The starting design is a 115-residue nanobody that lies side-on against a MoaD/ThiS family protein from a Bacillota bacterium, using its framework as well as its three CDR loops. Nothing here was measured: structures and outcomes alike are computed predictions.

Target sequence: MRVRFFFFLKEAAGTDEVLIPAGSAPCLRALVQVLQDRFGERLARQIVTEDGEIRRDINILVNGRNVQFLEGADTKLDDDDTISFLSPVAGG

Starting binder sequence: QVQLQESGGGLVQAGGSLRLSCAVSGITFSLYWMYWYRQAPGKQRELVAIIADDGEIMYADSAKGRFTISRDNTKNTVYLQMDNLKPEDTAVYYCNAQRDGVHYWGQGTQVTVSS

In silico complex, binder last:
Amino acid sequence: MRVRFFFFLKEAAGTDEVLIPAGSAPCLRALVQVLQDRFGERLARQIVTEDGEIRRDINILVNGRNVQFLEGADTKLDDDDTISFLSPVAGG
Amino acid sequence: QVQLQESGGGLVQAGGSLRLSCAVSGITFSLYWMYWYRQAPGKQRELVAIIADDGEIMYADSAKGRFTISRDNTKNTVYLQMDNLKPEDTAVYYCNAQRDGVHYWGQGTQVTVSS
């Protein structure tokens, strides 16, 4: 699974791309937890609220399709998917 | 009232070019991130390109090298120049404006690429 970070999220993650091992994240919610564990609070604060919900001001794409048109955090992920995280504002 | 009005779509032969425009009213355009999405028949709406309020750009892989997004803040307009068009580019193209968690959408313009 390929995960890409764009705009401000590149700086928060310290990289523009990471490979996630097969079988690590069957859905977007699980992927977000994996990314929290790997990259820490600097990235997590830009992706999730204090309540653990995905922030409404970011866009998350599964193979170019925004999860708002899919199943949101419950969107199923395959091991060959490319997941893109986009933040339109810095620190917002 | 916020309005996004796409134009410039139409029928074009493969290898041809089109320039889409999206005129925006009812917001402070320069503060918004602008997006182009497209939706082919029977498929989910997919991202094409993004231009941030500061001019930073991102393209989907399908658009890289063929499409160019730009904005003119004096005309409150975002553009999509589409070159070397292919039949798989056939879709309704949607303009989208975002600030924070708020999105505004246009009604779309049809692009049809014939072989």

Numbering runs sequentially along each chain, with no antibody scheme, and mutations are always in the binder. Binder Trp33, Ile50, Glu56 and Met58 gather around target Phe7, with Trp33 also resting on target Ser87 and Pro88. Binder Tyr35 and Gln98 hydrogen-bond to target Asn59. From the framework, Arg45 and Trp105 lie against target Phe69, Leu47 makes a backbone-to-backbone hydrogen bond with target Gly64, and Asp61 forms a salt bridge with target Arg4. This design is the current lead until a variant improves on it.

If Tyr35Thr/Ile57Tyr/Gln98Ile is engineered into this binder, the target is predicted to find it a far looser partner. Tyr35 and Gln98 both hydrogen-bond to target Asn59, while binder Ile57 only grazes target Phe7. Threonine is much shorter than tyrosine and isoleucine has no polar group, so those bonds may be lost. The variant cannot be placed reliably, however, and no single mutation can be blamed.

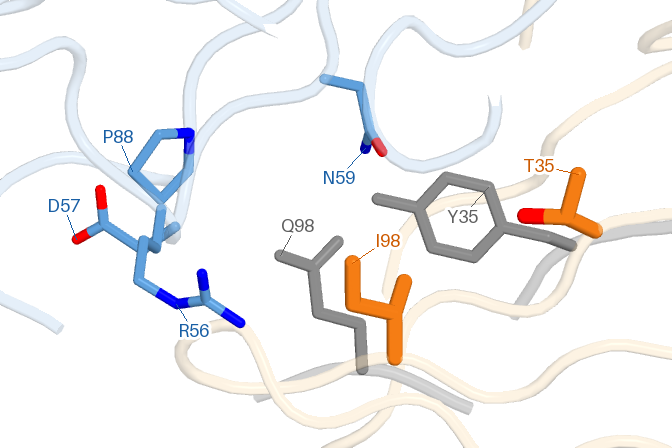
Gln98Ile and Tyr35Thr near target Asp57, Asn59 and Pro88, with old side chains gray, new ones orange and target residues blue. Only one of the repeated predictions is pictured each time, with dashes for its possible hydrogen bonds; the text follows the consensus of the predictions, so the two can differ.

The binder bearing Asp100Arg is expected to stick about as well as the current lead, and Asp100 stays. The aspartate brushes target Arg56 and Asp57, and the arginine brushes only the latter. Opposite charges attract, but this contact is probably too glancing to pay off.

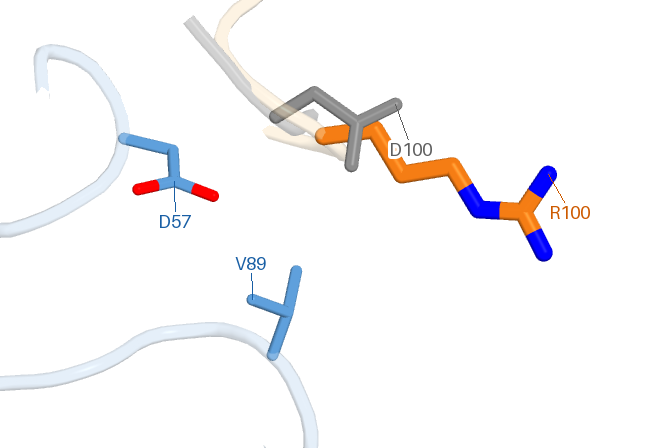
Asp100Arg with target Asp57 and Val89.

With Glu56Asp, the modelled complex forms about as readily, so the lead is unchanged. Both acids lie against target Phe7, which suggests that this CDR2 contact can spare one methylene group.

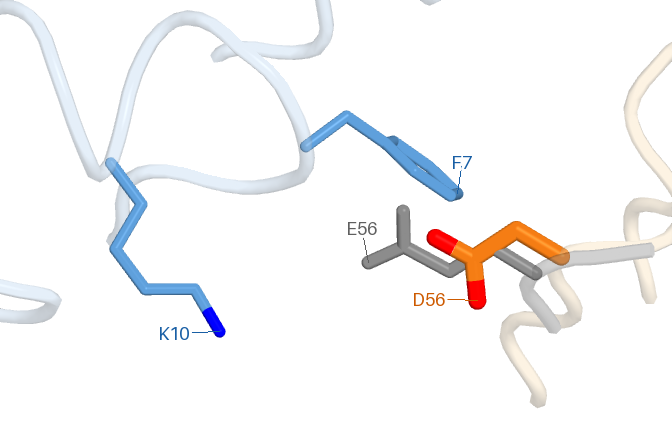
Glu56Asp with target Phe7 and Lys10.

Were the binder to take on Gly101Thr, the predicted result would be improved binding, and this variant becomes the current lead. Glycine, having no side chain, hardly reaches target Arg56 and Asp57 from CDR3, whereas threonine settles against both. A compact polar side chain plausibly suits this charged loop by adding contact without much greasy surface.

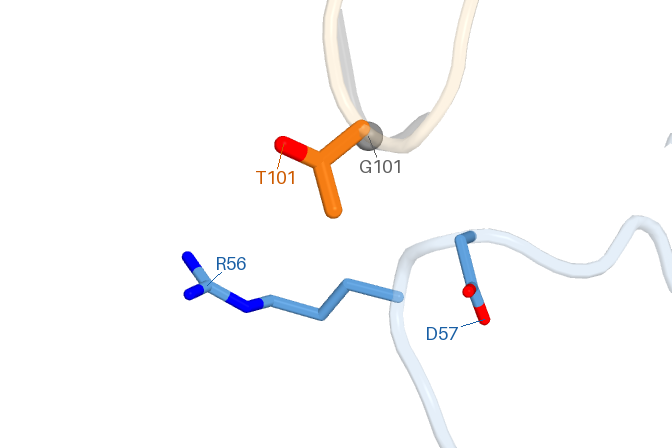
Gly101Thr with target Arg56 and Asp57.

If Gln98Trp is introduced, the target is expected to find the binder a much looser partner. From CDR3, Gln98 hydrogen-bonds to target Asn59 and the backbone of target Asp57, and leans on target Pro88. No trustworthy arrangement emerges with tryptophan, whose large ring probably cannot stand in for a slender amide here.

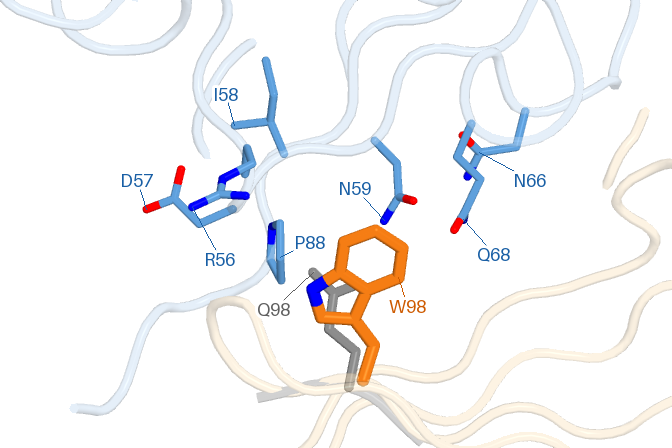
Gln98Trp among target residues including Asp57, Asn59 and Pro88.

The binder bearing Trp33Met/Tyr35Leu/Asp100Pro is predicted to stick less well than the current lead. In CDR1, Met33 keeps much of the tryptophan's packing but loses target Ser87 and a hydrogen bond to the backbone of target Val89. Leu35 cannot hydrogen-bond to target Asn59. Pro100 gains contact with target Pro88, while Gln98 and Thr101 give up some of theirs, perhaps because proline reshapes CDR3. These effects cannot be separated.

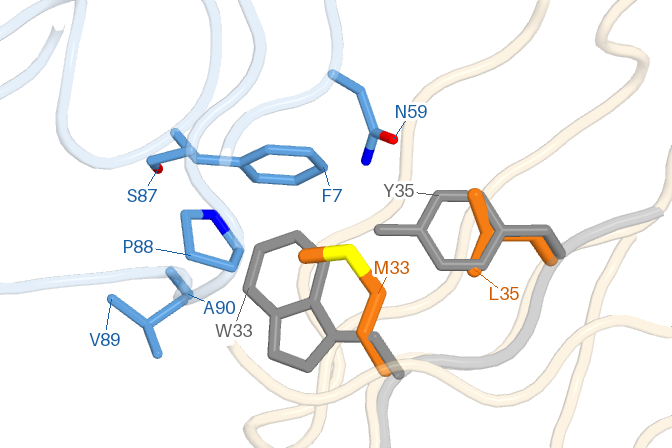
Trp33Met and Tyr35Leu with target Phe7, Asn59, Pro88 and Val89.

With Glu56Lys, the complex is computed to form about as readily, and Glu56 stays. Lysine rests on target Phe7 as glutamate does, so the sign of the charge seems to matter little in this lead.

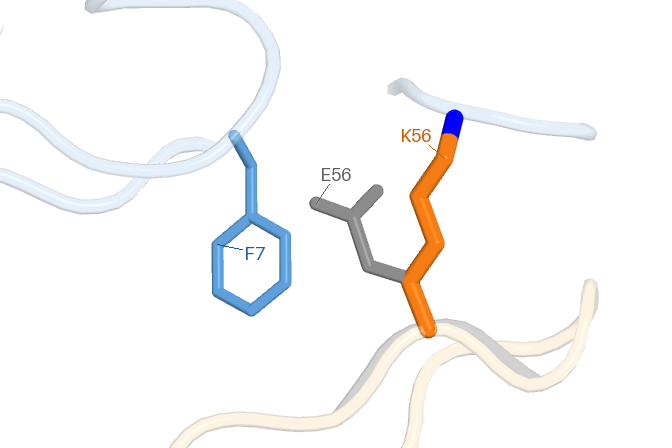
Glu56Lys beside target Phe7.

Were the binder to take on Leu31Phe/Trp33Ile/Asp53Tyr, a large loss of binding would be expected. Position 31 has no lasting contact either way. Ile33 keeps only target Pro88, giving up the tryptophan's hold on target Phe7, Ser87 and Val89. Tyr53 trades a hydrogen bond to the backbone of target Gly91 for packing on target Val89. Removing the broad tryptophan ring is a plausible cause, though it is not tested alone.

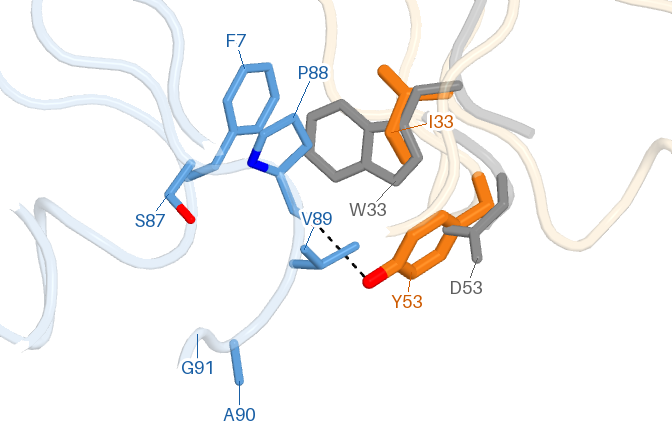
Trp33Ile and Asp53Tyr with target Phe7 and the stretch from Ser87 to Gly91.

If Glu56Met is built in, the target is predicted to find the binder a looser partner. Methionine still lies against target Phe7, so the contacts do not explain the loss. Since aspartate and lysine are tolerated, the position may prefer a charged, well-hydrated tip.

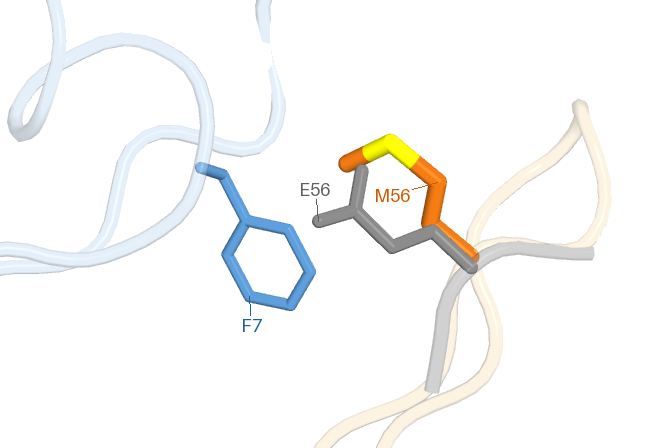
Glu56Met beside target Phe7.

The binder bearing Ile50Thr is predicted to stick better than the current lead, and replaces it. Both side chains meet target Phe7 from CDR2, so no new contact accounts for the gain. Threonine keeps isoleucine's branched shape but is smaller and more polar, which may let the ring seat more comfortably.

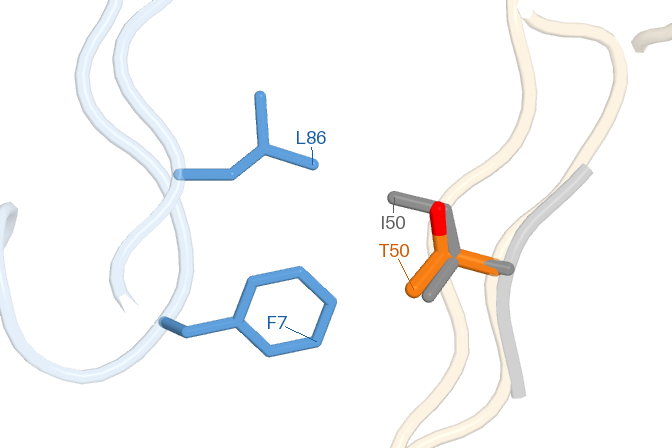
Ile50Thr with target Phe7 and Leu86.

With Tyr35Trp/Asp100Pro/Thr101Gln, the modelled complex forms far less readily. Trp35 presses on target Asn59 without the tyrosine's hydrogen bond, and Pro100 remains peripheral. Gln101 merely skims target Arg56, and Gln98 loses its bond to the backbone of target Asp57. Extra bulk at position 35 and a slacker CDR3 may both contribute.

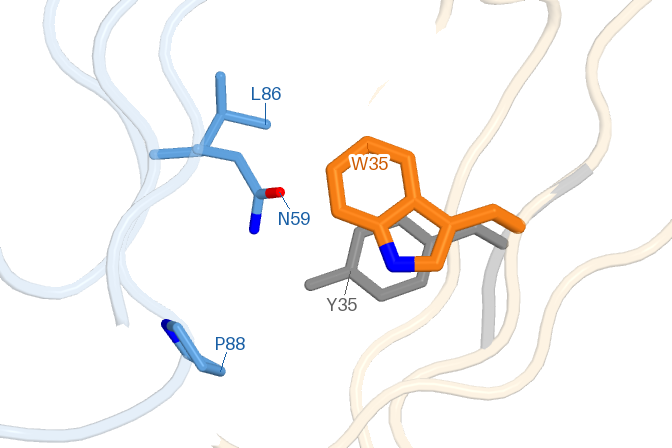
Tyr35Trp with target Asn59, Leu86 and Pro88.

Were the binder to take on Thr50Met, the computed result would be a large loss of binding. Contact with target Phe7 persists, so the reason has to be inferred. With threonine ahead of both isoleucine and the longer methionine, space beside this ring looks limited.

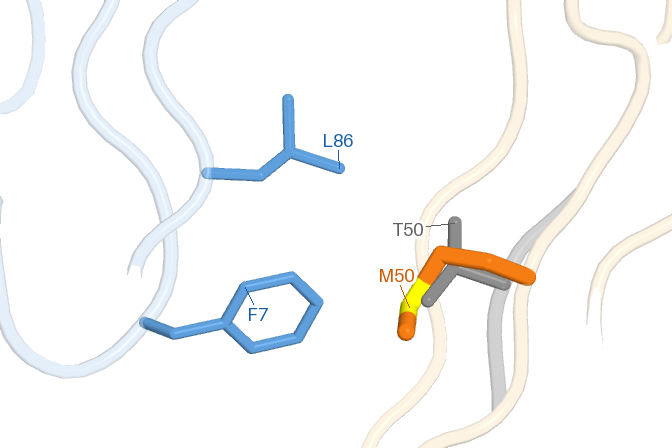
Thr50Met with target Phe7 and Leu86.

If Gln98Trp/Asp100Lys/Thr101Lys is engineered in, the target is expected to find the binder a far looser partner. The variant replaces both the hydrogen-bonding Gln98 and the threonine that lies on target Arg56 and Asp57, and its own contacts are too uncertain to read. Gln98Trp is very damaging alone in an earlier lead, so it may be enough to explain this.

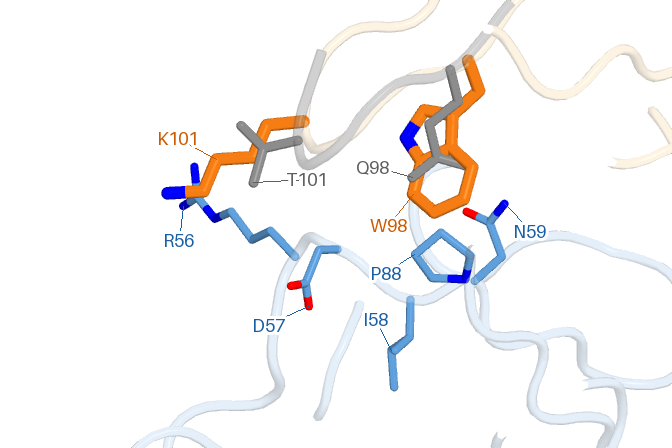
Gln98Trp and Thr101Lys with target Arg56, Asp57, Asn59 and Pro88.

The binder bearing Tyr35Glu/Gln98Asp/Thr101Gly is predicted to stick far worse than the current lead. Both new acids still hydrogen-bond to target Asn59, but Asp98 loses target Asp57 and Pro88, and Gly101 undoes the earlier packing gain. Two negative charges around one asparagine may also repel each other, so keeping a hydrogen bond is no guarantee.

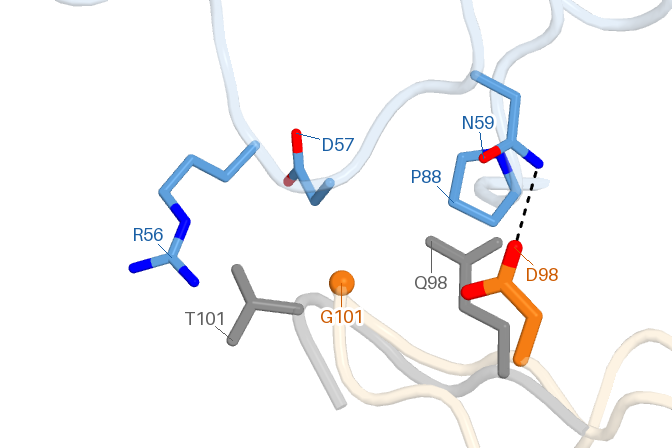
Gln98Asp and Thr101Gly with target Arg56, Asp57, Asn59 and Pro88.

With His103Ala, the complex is computed to form far less readily. His103 only grazes target Asn59 and Gln68, and alanine makes no steady contact. Elsewhere, Gln98 loses its bond to the backbone of target Asp57, and binder Asp100 comes close to that same acid. The histidine may therefore help hold CDR3 in shape, a role its direct contacts would not reveal.

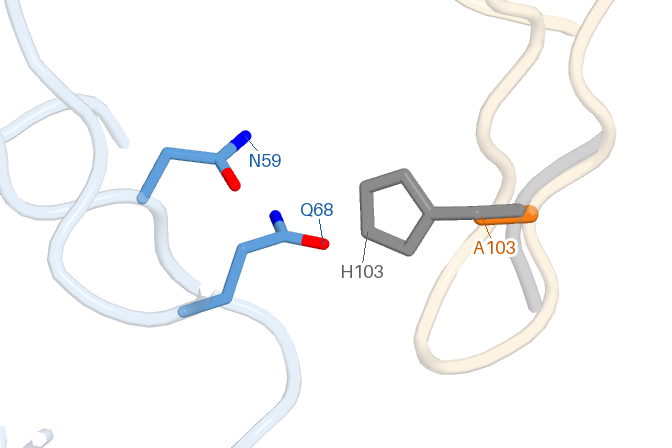
His103Ala with target Asn59 and Gln68.

Were the binder to take on Tyr35Ser/Asp53Met/Ile57Pro, the predicted result would be improved binding, and all three mutations pass into the current lead. Ser35 gives up the hydrogen bond to target Asn59, Met53 brushes target Val89 instead of Ala90, and Pro57 still only grazes target Phe7. Gln98 also loses its bond to the target backbone. In exchange, Trp33 now packs against target Asn59 and Leu86, and Ala52 against target Phe7. The small serine may make room for Trp33 to shift, but no mutation can be credited alone.

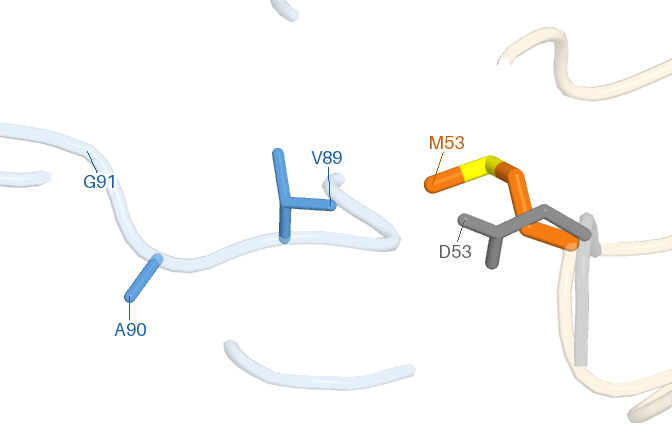
Asp53Met with target Val89, Ala90 and Gly91.

If Ala52Phe is added, the target is predicted to find the binder a much looser partner. Alanine touches target Phe7, while phenylalanine reaches target Pro88 and Val89 as well. The wider contact does not help, probably because the ring crowds a spot suited to a methyl group.

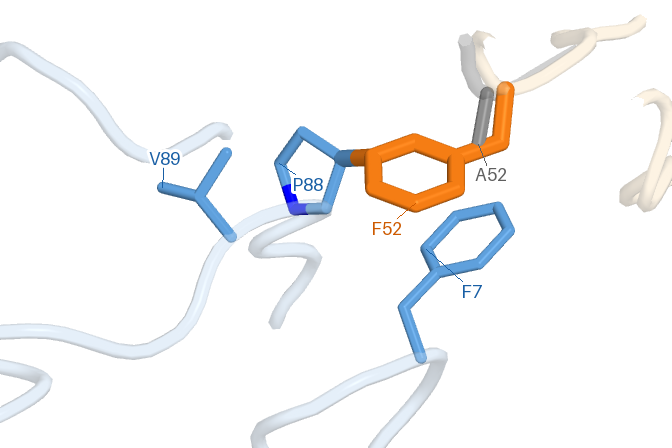
Ala52Phe with target Phe7, Pro88 and Val89.

The binder bearing Ala52Ser/Glu56Gly/Pro57Arg is expected to stick less well than the current lead. Ser52 stays on target Phe7, and Arg57 is as marginal as the proline. Gly56 loses most of its contact with that ring, along with the salt bridge that Glu56 makes to target Lys10 in this lead. That is the most visible loss, though the other mutations may contribute.

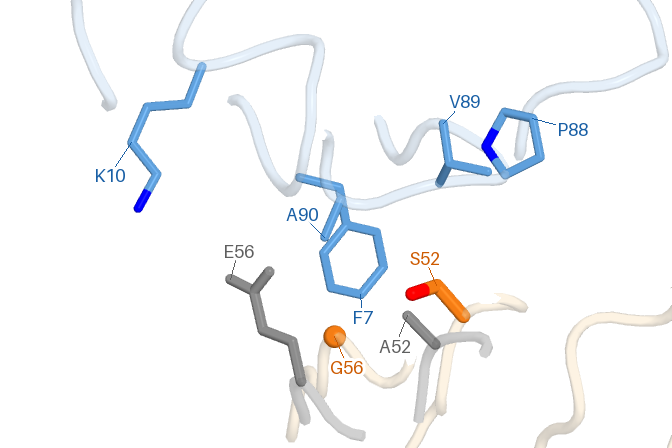
Ala52Ser and Glu56Gly with target Phe7, Lys10 and Pro88.

With Thr101Gln, the modelled complex forms less readily. Glutamine keeps contact with target Arg56 but loses target Asp57, suggesting that short, branched threonine fits this loop better than a long, flexible side chain.

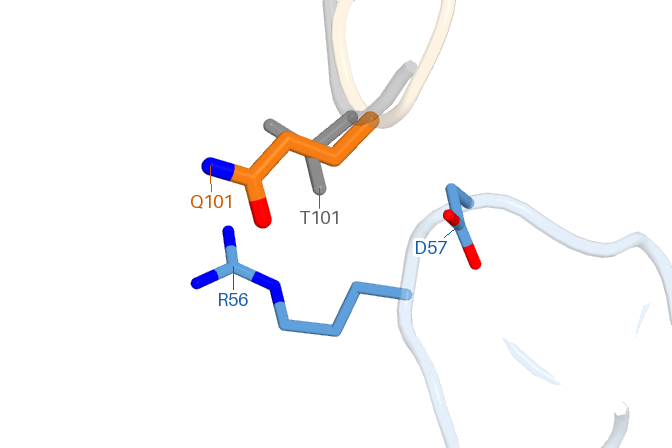
Thr101Gln with target Arg56 and Asp57.

The best design overall carries Tyr35Ser/Ile50Thr/Asp53Met/Ile57Pro/Gly101Thr. It is predicted to bind far better than the starting design, and its interface is modelled with confidence.

Final binder sequence: QVQLQESGGGLVQAGGSLRLSCAVSGITFSLYWMSWYRQAPGKQRELVATIAMDGEPMYADSAKGRFTISRDNTKNTVYLQMDNLKPEDTAVYYCNAQRDTVHYWGQGTQVTVSS

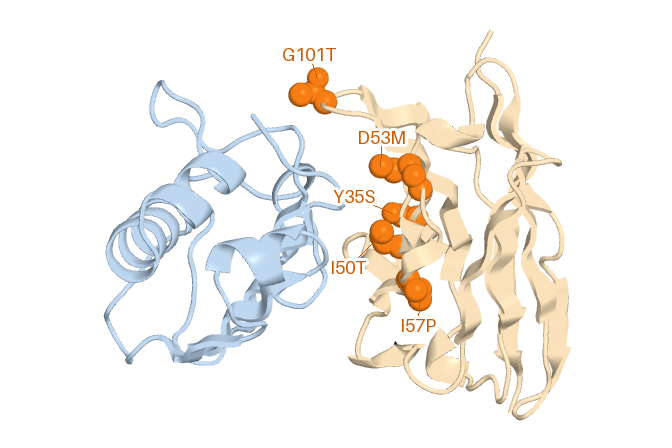
The whole final complex, with the target pale blue, the binder pale orange and side chains that differ from the start as orange spheres.

The predictions favor a binder that surrounds target Phe7 closely without crowding it. That means small residues at binder positions 50 and 52, here threonine and alanine, alongside hydrophobic Met58 and a charged residue at 56, where glutamate can reach target Lys10. Trp33 supplies a broad aromatic face for target Asn59, Leu86 and Pro88, and position 35 can be small, at least together with Met53 and Pro57. In CDR3, the favored set is the Gln98 amide for target Asn59, compact Thr101 for target Arg56 and Asp57, and His103 as a likely support. The framework contacts of Tyr37, Gln44, Arg45, Leu47, Asp61 and Trp105 complete the interface, though no variant tests them.

The predictions weigh against long or bulky side chains at binder positions 50 and 52, tryptophan at 98, methionine at 56, glycine or glutamine at 101 and alanine at 103. Replacing Trp33 also looks risky, although that evidence comes only from combined mutations.